Engineer: The target is a DUF4352 domain-containing protein from Enhygromyxa salina.

Target sequence: MKPVARRPSRIGNQLGNLVAVGALSLPLAAGGCGDPHYSAVRWPAHGDGVPAQPYSESAATGISLRAIAIEWEPDAVSIELEISNWAEAPLELEPGAILLAWAELEYAPEPPGPYEPARPEIIEVPGGESALTELRYHLSRPLEREGARLIVRASSRGGVAIVDLPQLEIPGAH

Starting minibinder sequence: MIKILEFRSSRNRDRWYFRYVLEDDDGREYRIRIYLIIEDGKLYIRIYEKIRGRLYLLDFFIFDI

Predicted structure:
Amino acid sequence: MKPVARRPSRIGNQLGNLVAVGALSLPLAAGGCGDPHYSAVRWPAHGDGVPAQPYSESAATGISLRAIAIEWEPDAVSIELEISNWAEAPLELEPGAILLAWAELEYAPEPPGPYEPARPEIIEVPGGESALTELRYHLSRPLEREGARLIVRASSRGGVAIVDLPQLEIPGAH
Amino acid sequence: MIKILEFRSSRNRDRWYFRYVLEDDDGREYRIRIYLIIEDGKLYIRIYEKIRGRLYLLDFFIFDI
């Protein structure tokens, strides 16, 4: 299967070239290939003056979850999830085991489509850092009336499973 | 001219992820996702646009390092 480039006519070669040059310059200019982990710095206050992003944290585990974007579709919900590790020990988790609990069922995220980037089996989040993952859940009907919860089922530190993870409330569409 | 409205990044080992929201001169927003992978002495860069929850490949580069 081969990738197929599909672009809006307005965004064409000019935007693609500029973004590619910018992406290459940013890692190289900031100290070669070993650029500082940008997400390890203070995360901006995303709740100030913008619509609330669902957020949940657990002091006991030092983990927080934030849905930085949600898209509701007739047969799916897509969530861009920020996972932050406030503890010192590295956090490991399986993004494919982040379940959406809704209507008495638990849904696993869809695998990436044939033209989408592969999802890593394990994400490691160093202490004091955050990771971003994109998740899509196929549903039999729109997520409109009742909300759902995201549940992280498989996470560990130093090979020890974490049990009191935060859950994240995902609102229905309005 | 392209403005950067939002930027976030993360790293998982030899894989970097860059999340942009860009704005063109007409005020139209584009959600851009860039995946940067180092493997076998090569740097792979894949650039996607996100439209309605799905990613569409815009460009792909490979560099020797």

Analyst: Every structure and binding outcome here is predicted, and none is measured.

Engineer: If we change the binder's R to I at position 8, is that worth keeping?

Analyst: No, predicted binding declines sharply. R8, on the binder's first strand, lies against target I68 and forms a salt bridge with target E82. Isoleucine offers a hydrophobic surface but cannot pair with the acid, and the mutant has no reliable bound position.

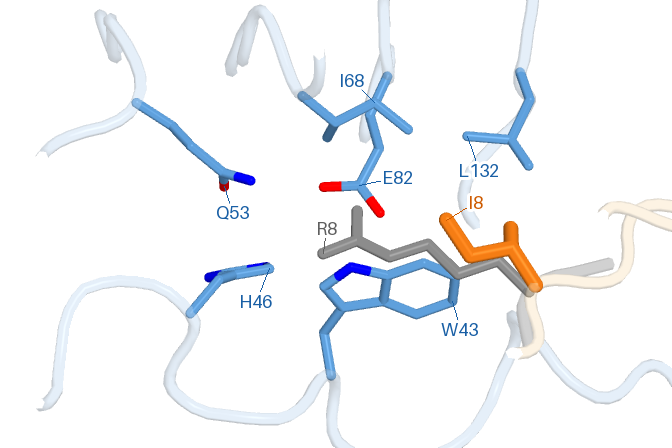
R to I at position 8, overlaid on the earlier design's pose, with the old side chain gray, the new one orange and target residues including I68, E82 and L132 blue. Only one of the repeated predictions is pictured each time, with dashes for its possible hydrogen bonds; the discussion ignores those that don't recur across predictions.

Engineer: Is a mutant with R to L at position 8 going to bind worse than the start?

Analyst: Yes, it is predicted to be far worse. Leucine branches differently from isoleucine, yet its placement is just as uncertain. Both lack the reach and charge to meet target E82, which may be their shared problem.

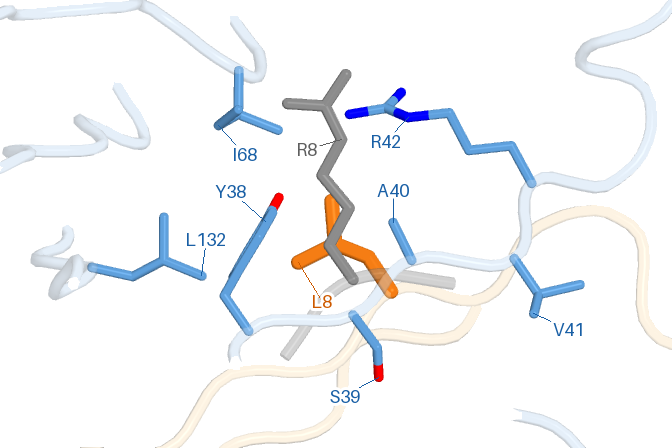
R to L at position 8, with target residues including Y38, I68 and L132.

Engineer: Give me a call on F to L at position 60: keep, cut, or indifferent?

Analyst: Keep; modelled binding improves, making this the best design so far. On the fifth strand, phenylalanine has no consistent target partner, while leucine just grazes target R6. The smaller side chain may fit more easily, but so faint a contact explains little.

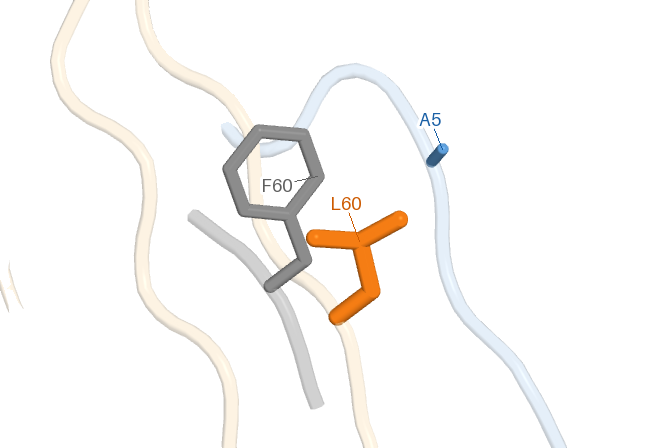
F to L at position 60, with target A5.

Engineer: Would Y to F at position 17 be worth adding?

Analyst: Yes, predicted binding improves, so it is carried forward with L60. This second-strand ring still rests on target L132 and E134, but without the hydroxyl it loses a hydrogen bond to E134. That bond may not repay the cost of stripping water from the polar groups, particularly as binder R33 and K50 already pair with the same acid.

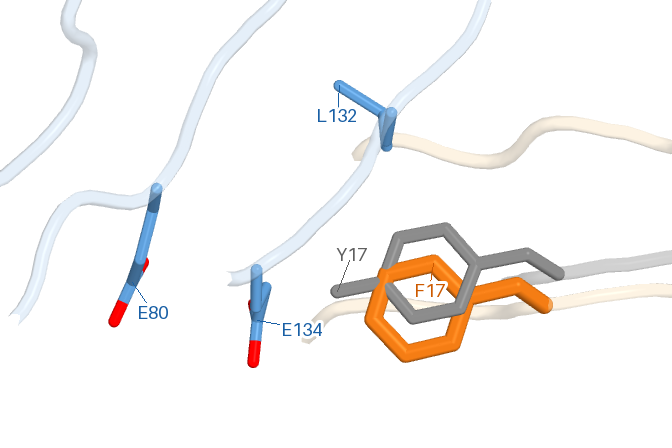
Y to F at position 17, with target E80, L132 and E134.

Engineer: Does I to M at position 37 make binding worse?

Analyst: Yes, it is predicted to bind worse than the best design so far. Neither residue holds a lasting target contact from this third-strand site, but the binder shifts. Its Y30 gains target L15, while its R15 and Y48 lose hydrogen bonds to the target backbone at A118 and Y115, and Y48 leaves target E116. The effect looks indirect, perhaps because isoleucine supports the strand better.

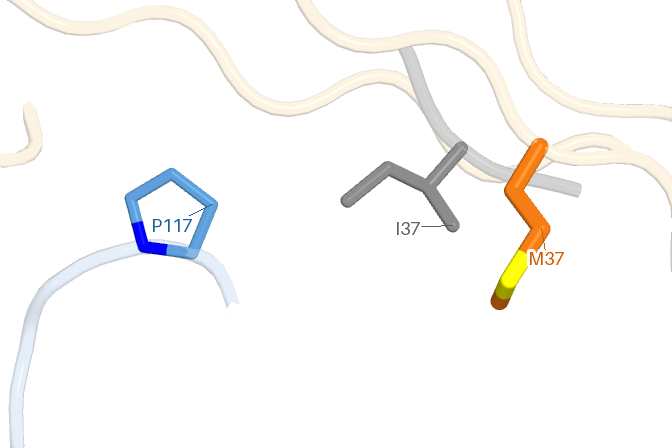
I to M at position 37, with target P117.

Engineer: What is your call on S to L at position 10?

Analyst: Cut; computed binding worsens greatly. This first-strand serine nestles against target Y38, A131 and L132 and hydrogen bonds to the L132 backbone. With leucine, no convincing complex emerges. Its side chain cannot make that bond and is probably too bulky for the space.

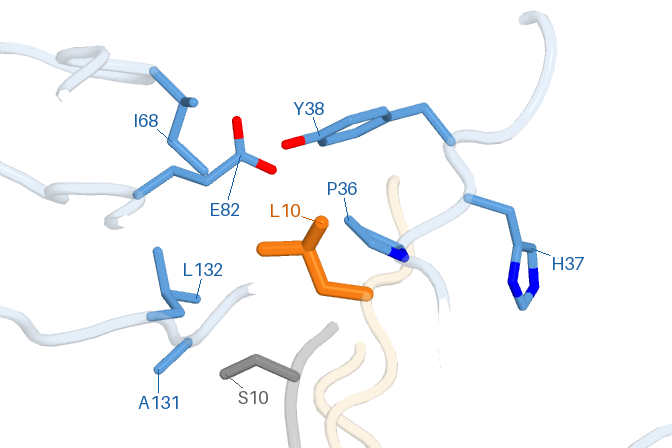
S to L at position 10, with target residues including Y38, A131 and L132.

Engineer: With F17 and L60 now in the binder, is R to L at position 8 worth adopting?

Analyst: No, predicted binding again falls steeply. Here the arginine touches target I68 and L132 and pairs with E82, though it also sits near the positive target R42. Leucine would ease that repulsion, yet leaves the docking unresolved, suggesting the salt bridge matters more.

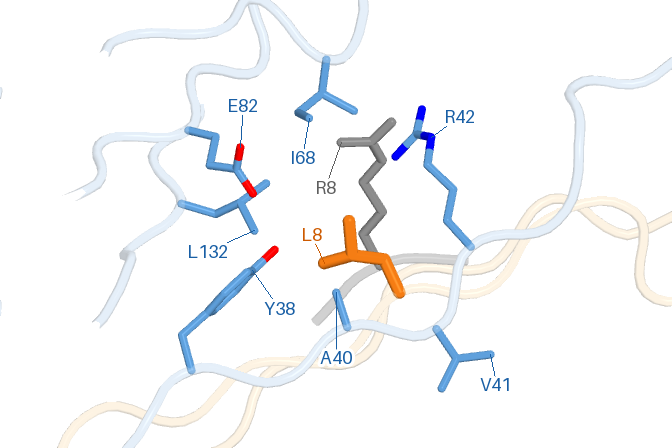
R to L at position 8, with target residues including R42, I68, E82 and L132.

Engineer: Will L to K at position 36 weaken binding?

Analyst: Yes, severely, according to the prediction. The third-strand leucine only brushes target A23, but the lysine mutant cannot be placed with confidence. Losing so light a contact hardly explains that. More likely, a charge is costly beside this hydrophobic target helix or disturbs the binder's own packing.

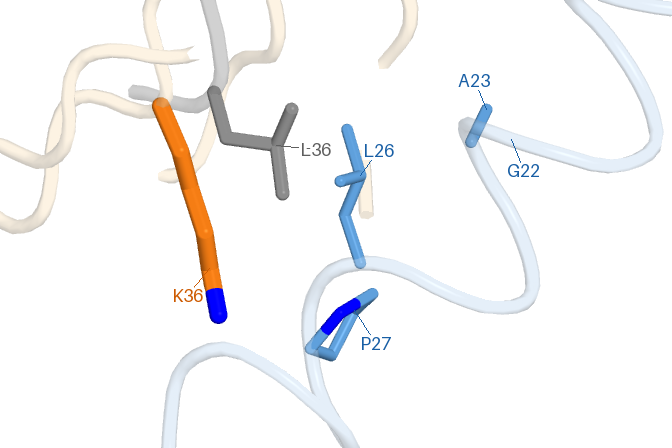
L to K at position 36, with target G22, A23, L26 and P27.

Engineer: Keep, cut, or indifferent on Y to Q at position 48?

Analyst: Cut; binding is expected to be much weaker. From the fourth strand, tyrosine lies along target E116 and P117 and hydrogen bonds to the backbone of target Y115. The mutant has no dependable binding arrangement. Glutamine can form hydrogen bonds too, so this target loop probably needs the broad, rigid ring.

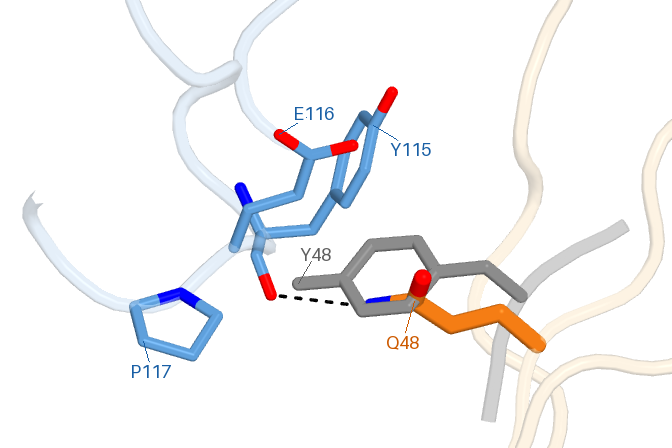
Y to Q at position 48, with target Y115, E116 and P117.

Engineer: If we adopt K to A at position 50, does it earn its place?

Analyst: No, modelled binding drops a long way. This fourth-strand lysine forms salt bridges with both target E80 and E134. Alanine is short and neutral, and the binder's position becomes uncertain, consistent with this acidic patch needing positive partners.

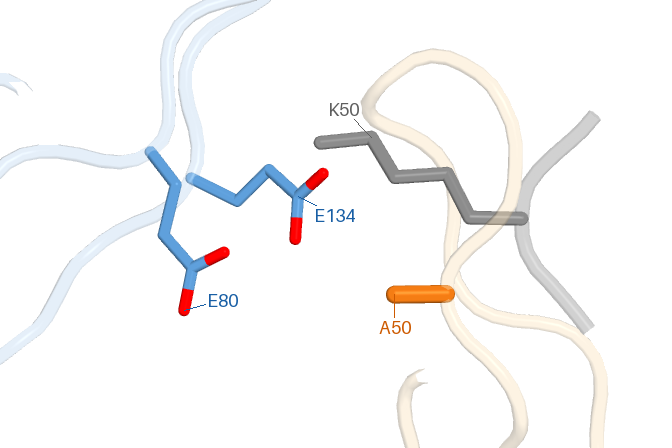
K to A at position 50, with target E80 and E134.

Engineer: Is the mutant with L to I at position 22 going to bind worse?

Analyst: No, it is predicted to bind better, and I22 joins F17 and L60 in the best design so far. On the second strand, leucine only skims target I11, whereas isoleucine settles against target L18. Binder I2, I4 and F7 also gain contacts with target L18, V21 and G22, respectively. Isoleucine branches near the backbone and suits strands, so it may seat the sheet more snugly on the target helix.

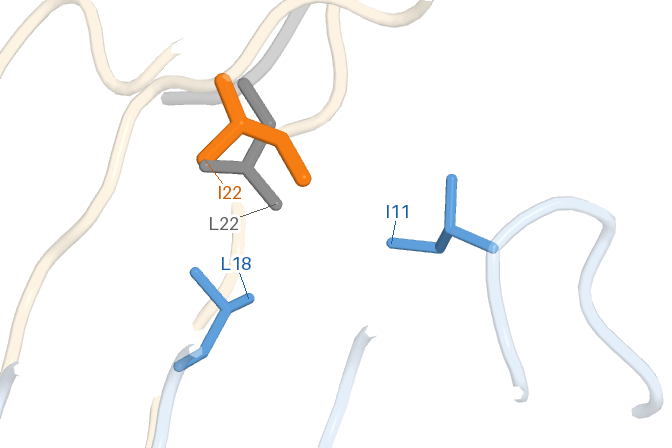
L to I at position 22, with target I11 and L18.

Engineer: Give me a call on R to N at position 52.

Analyst: Cut; predicted binding worsens. Asparagine preserves the hydrogen bond from this binder loop's backbone to target R136, but loses arginine's contact with target E73. Binder F18 gains target A23, while binder I4, Y56 and L57 lose target V21, R7 and V4. A long, positive side chain seems better suited to the acidic neighbor.

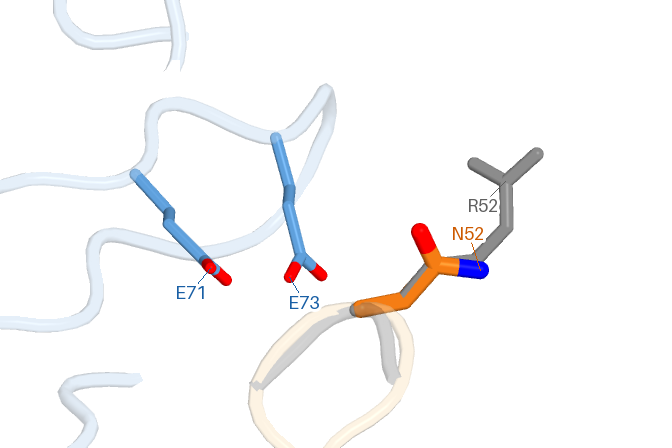
R to N at position 52, with target E71 and E73.

Engineer: Would N to G at position 12 be a mutation to keep?

Analyst: No, computed binding declines heavily. At the end of the first strand, asparagine hydrogen bonds to the target backbone at I122 and E124; glycine makes no persistent contact. Despite some new packing elsewhere, binder F7 and S9 also lose their backbone bonds to target V41 and S39. The asparagine may anchor that strand pairing, which flexible glycine would loosen.

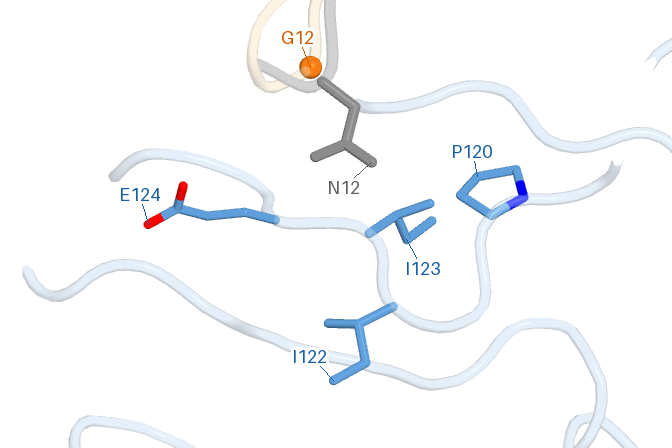
N to G at position 12, with target P120, I122, I123 and E124.

Engineer: Does L to R at position 55 give a weaker binder?

Analyst: Yes, far weaker in the prediction. This fifth-strand position retains its packing and backbone bond with target E116, and arginine adds contact with target P117 and salt bridges to E116 and E134. Those gains don't explain the outcome. The cost may lie elsewhere: alongside other gains, binder S9 loses its backbone pairing with target S39, and binder I4 and R15 part from target V21 and P120.

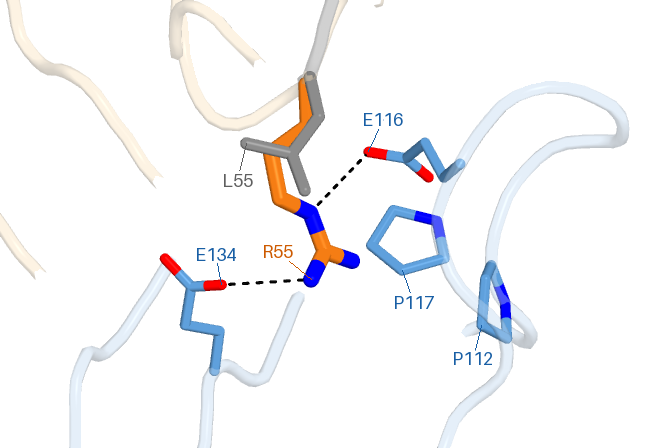
L to R at position 55, with target P112, E116, P117 and E134.

Engineer: R to P at position 52: keep, cut, or indifferent?

Analyst: Cut; expected binding is far poorer. Proline touches target H46, giving up both the contact with target E73 and the backbone bond to target R136. Some packing is gained elsewhere, but binder I4 and L5 lose target V21 and H46, and binder F7 loses its backbone bond with target V41. Proline's constrained backbone may reshape the loop, which could be why it fares worse than asparagine.

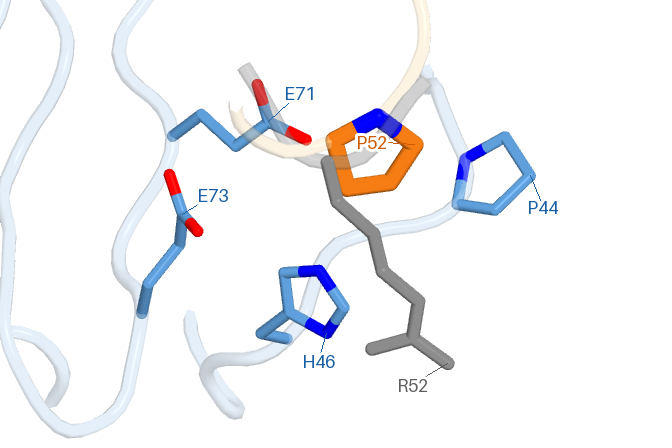
R to P at position 52, with target P44, H46, E71 and E73.

Engineer: Is R to M at position 19 worth adopting for binding?

Analyst: No, the predicted decline is large. This second-strand arginine lies across target I68 and L132 and forms salt bridges with target E80 and E134. The mutant yields no trustworthy bound structure. Methionine can mimic the hydrocarbon stem, so the missing charged tip is the likely cause.

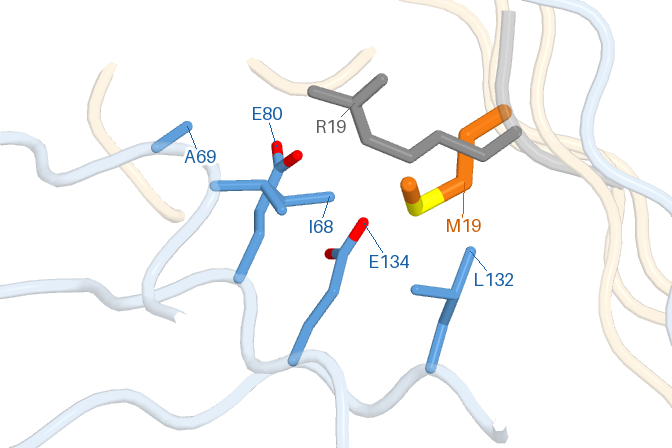
R to M at position 19, with target residues including I68, E80, L132 and E134.

Engineer: Is F to Y at position 17 going to make binding worse?

Analyst: Yes, modelled binding is far worse, so F17 stays. The ring keeps target L132 and E134, and the hydrogen bond to E134 returns. Binder F18 gains target A23, but binder R33, R8 and I4 lose packing against target E134, A40 and V21, and R8 comes near the like-charged target R42. Both comparisons at this position favor phenylalanine, possibly because the hydroxyl unsettles the residues around the acid.

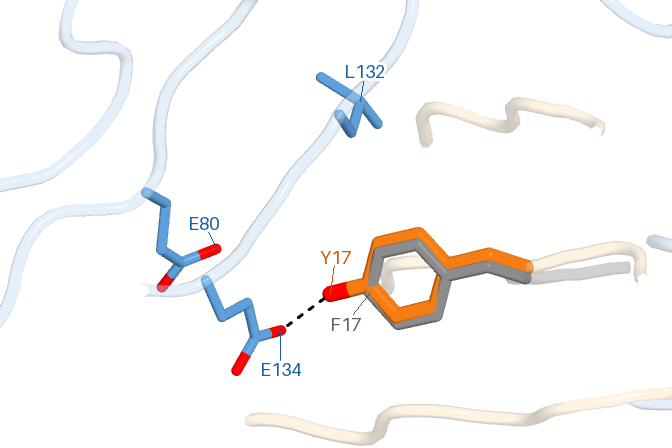
F to Y at position 17, with target E80, L132 and E134.

Engineer: Which design ranks highest overall?

Analyst: The one combining Y to F at position 17, L to I at position 22 and F to L at position 60. It is predicted to bind far better than the start, and its interface is modelled with confidence.

Final sequence: MIKILEFRSSRNRDRWFFRYVIEDDDGREYRIRIYLIIEDGKLYIRIYEKIRGRLYLLDLFIFDI

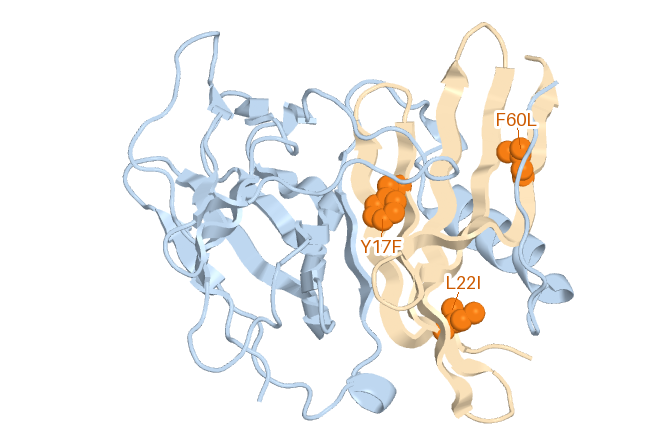
The whole final complex, with the target pale blue, the binder pale orange and the side chains that differ from the start as orange spheres.

Engineer: What does this target want from a binder?

Analyst: The predictions favor long, positive side chains facing the target's acidic strands: binder R8 for target E82, binder R19 and K50 for target E80 and E134, and binder R52 beside target E73. They also favor a first strand that pairs with the target backbone, with a small, polar serine at position 10 and a hydrogen-bonding asparagine at 12.

For packing, they prefer phenylalanine at binder position 17 against target L132 and E134, and tyrosine at 48 and leucine at 55 along the target loop around E116. The target's hydrophobic helix is best met by isoleucine at 22 and leucine at 36. Isoleucine at 37 and leucine at 60 are also preferred, for less clear reasons.

The predictions argue against neutralizing those positive residues, adding bulk at 10, placing a positive charge at 36 or 55, and using glycine at 12 or proline at 52. As positions 17 and 55 suggest, an extra hydrogen bond or salt bridge can come with weaker predicted binding when contacts elsewhere are lost.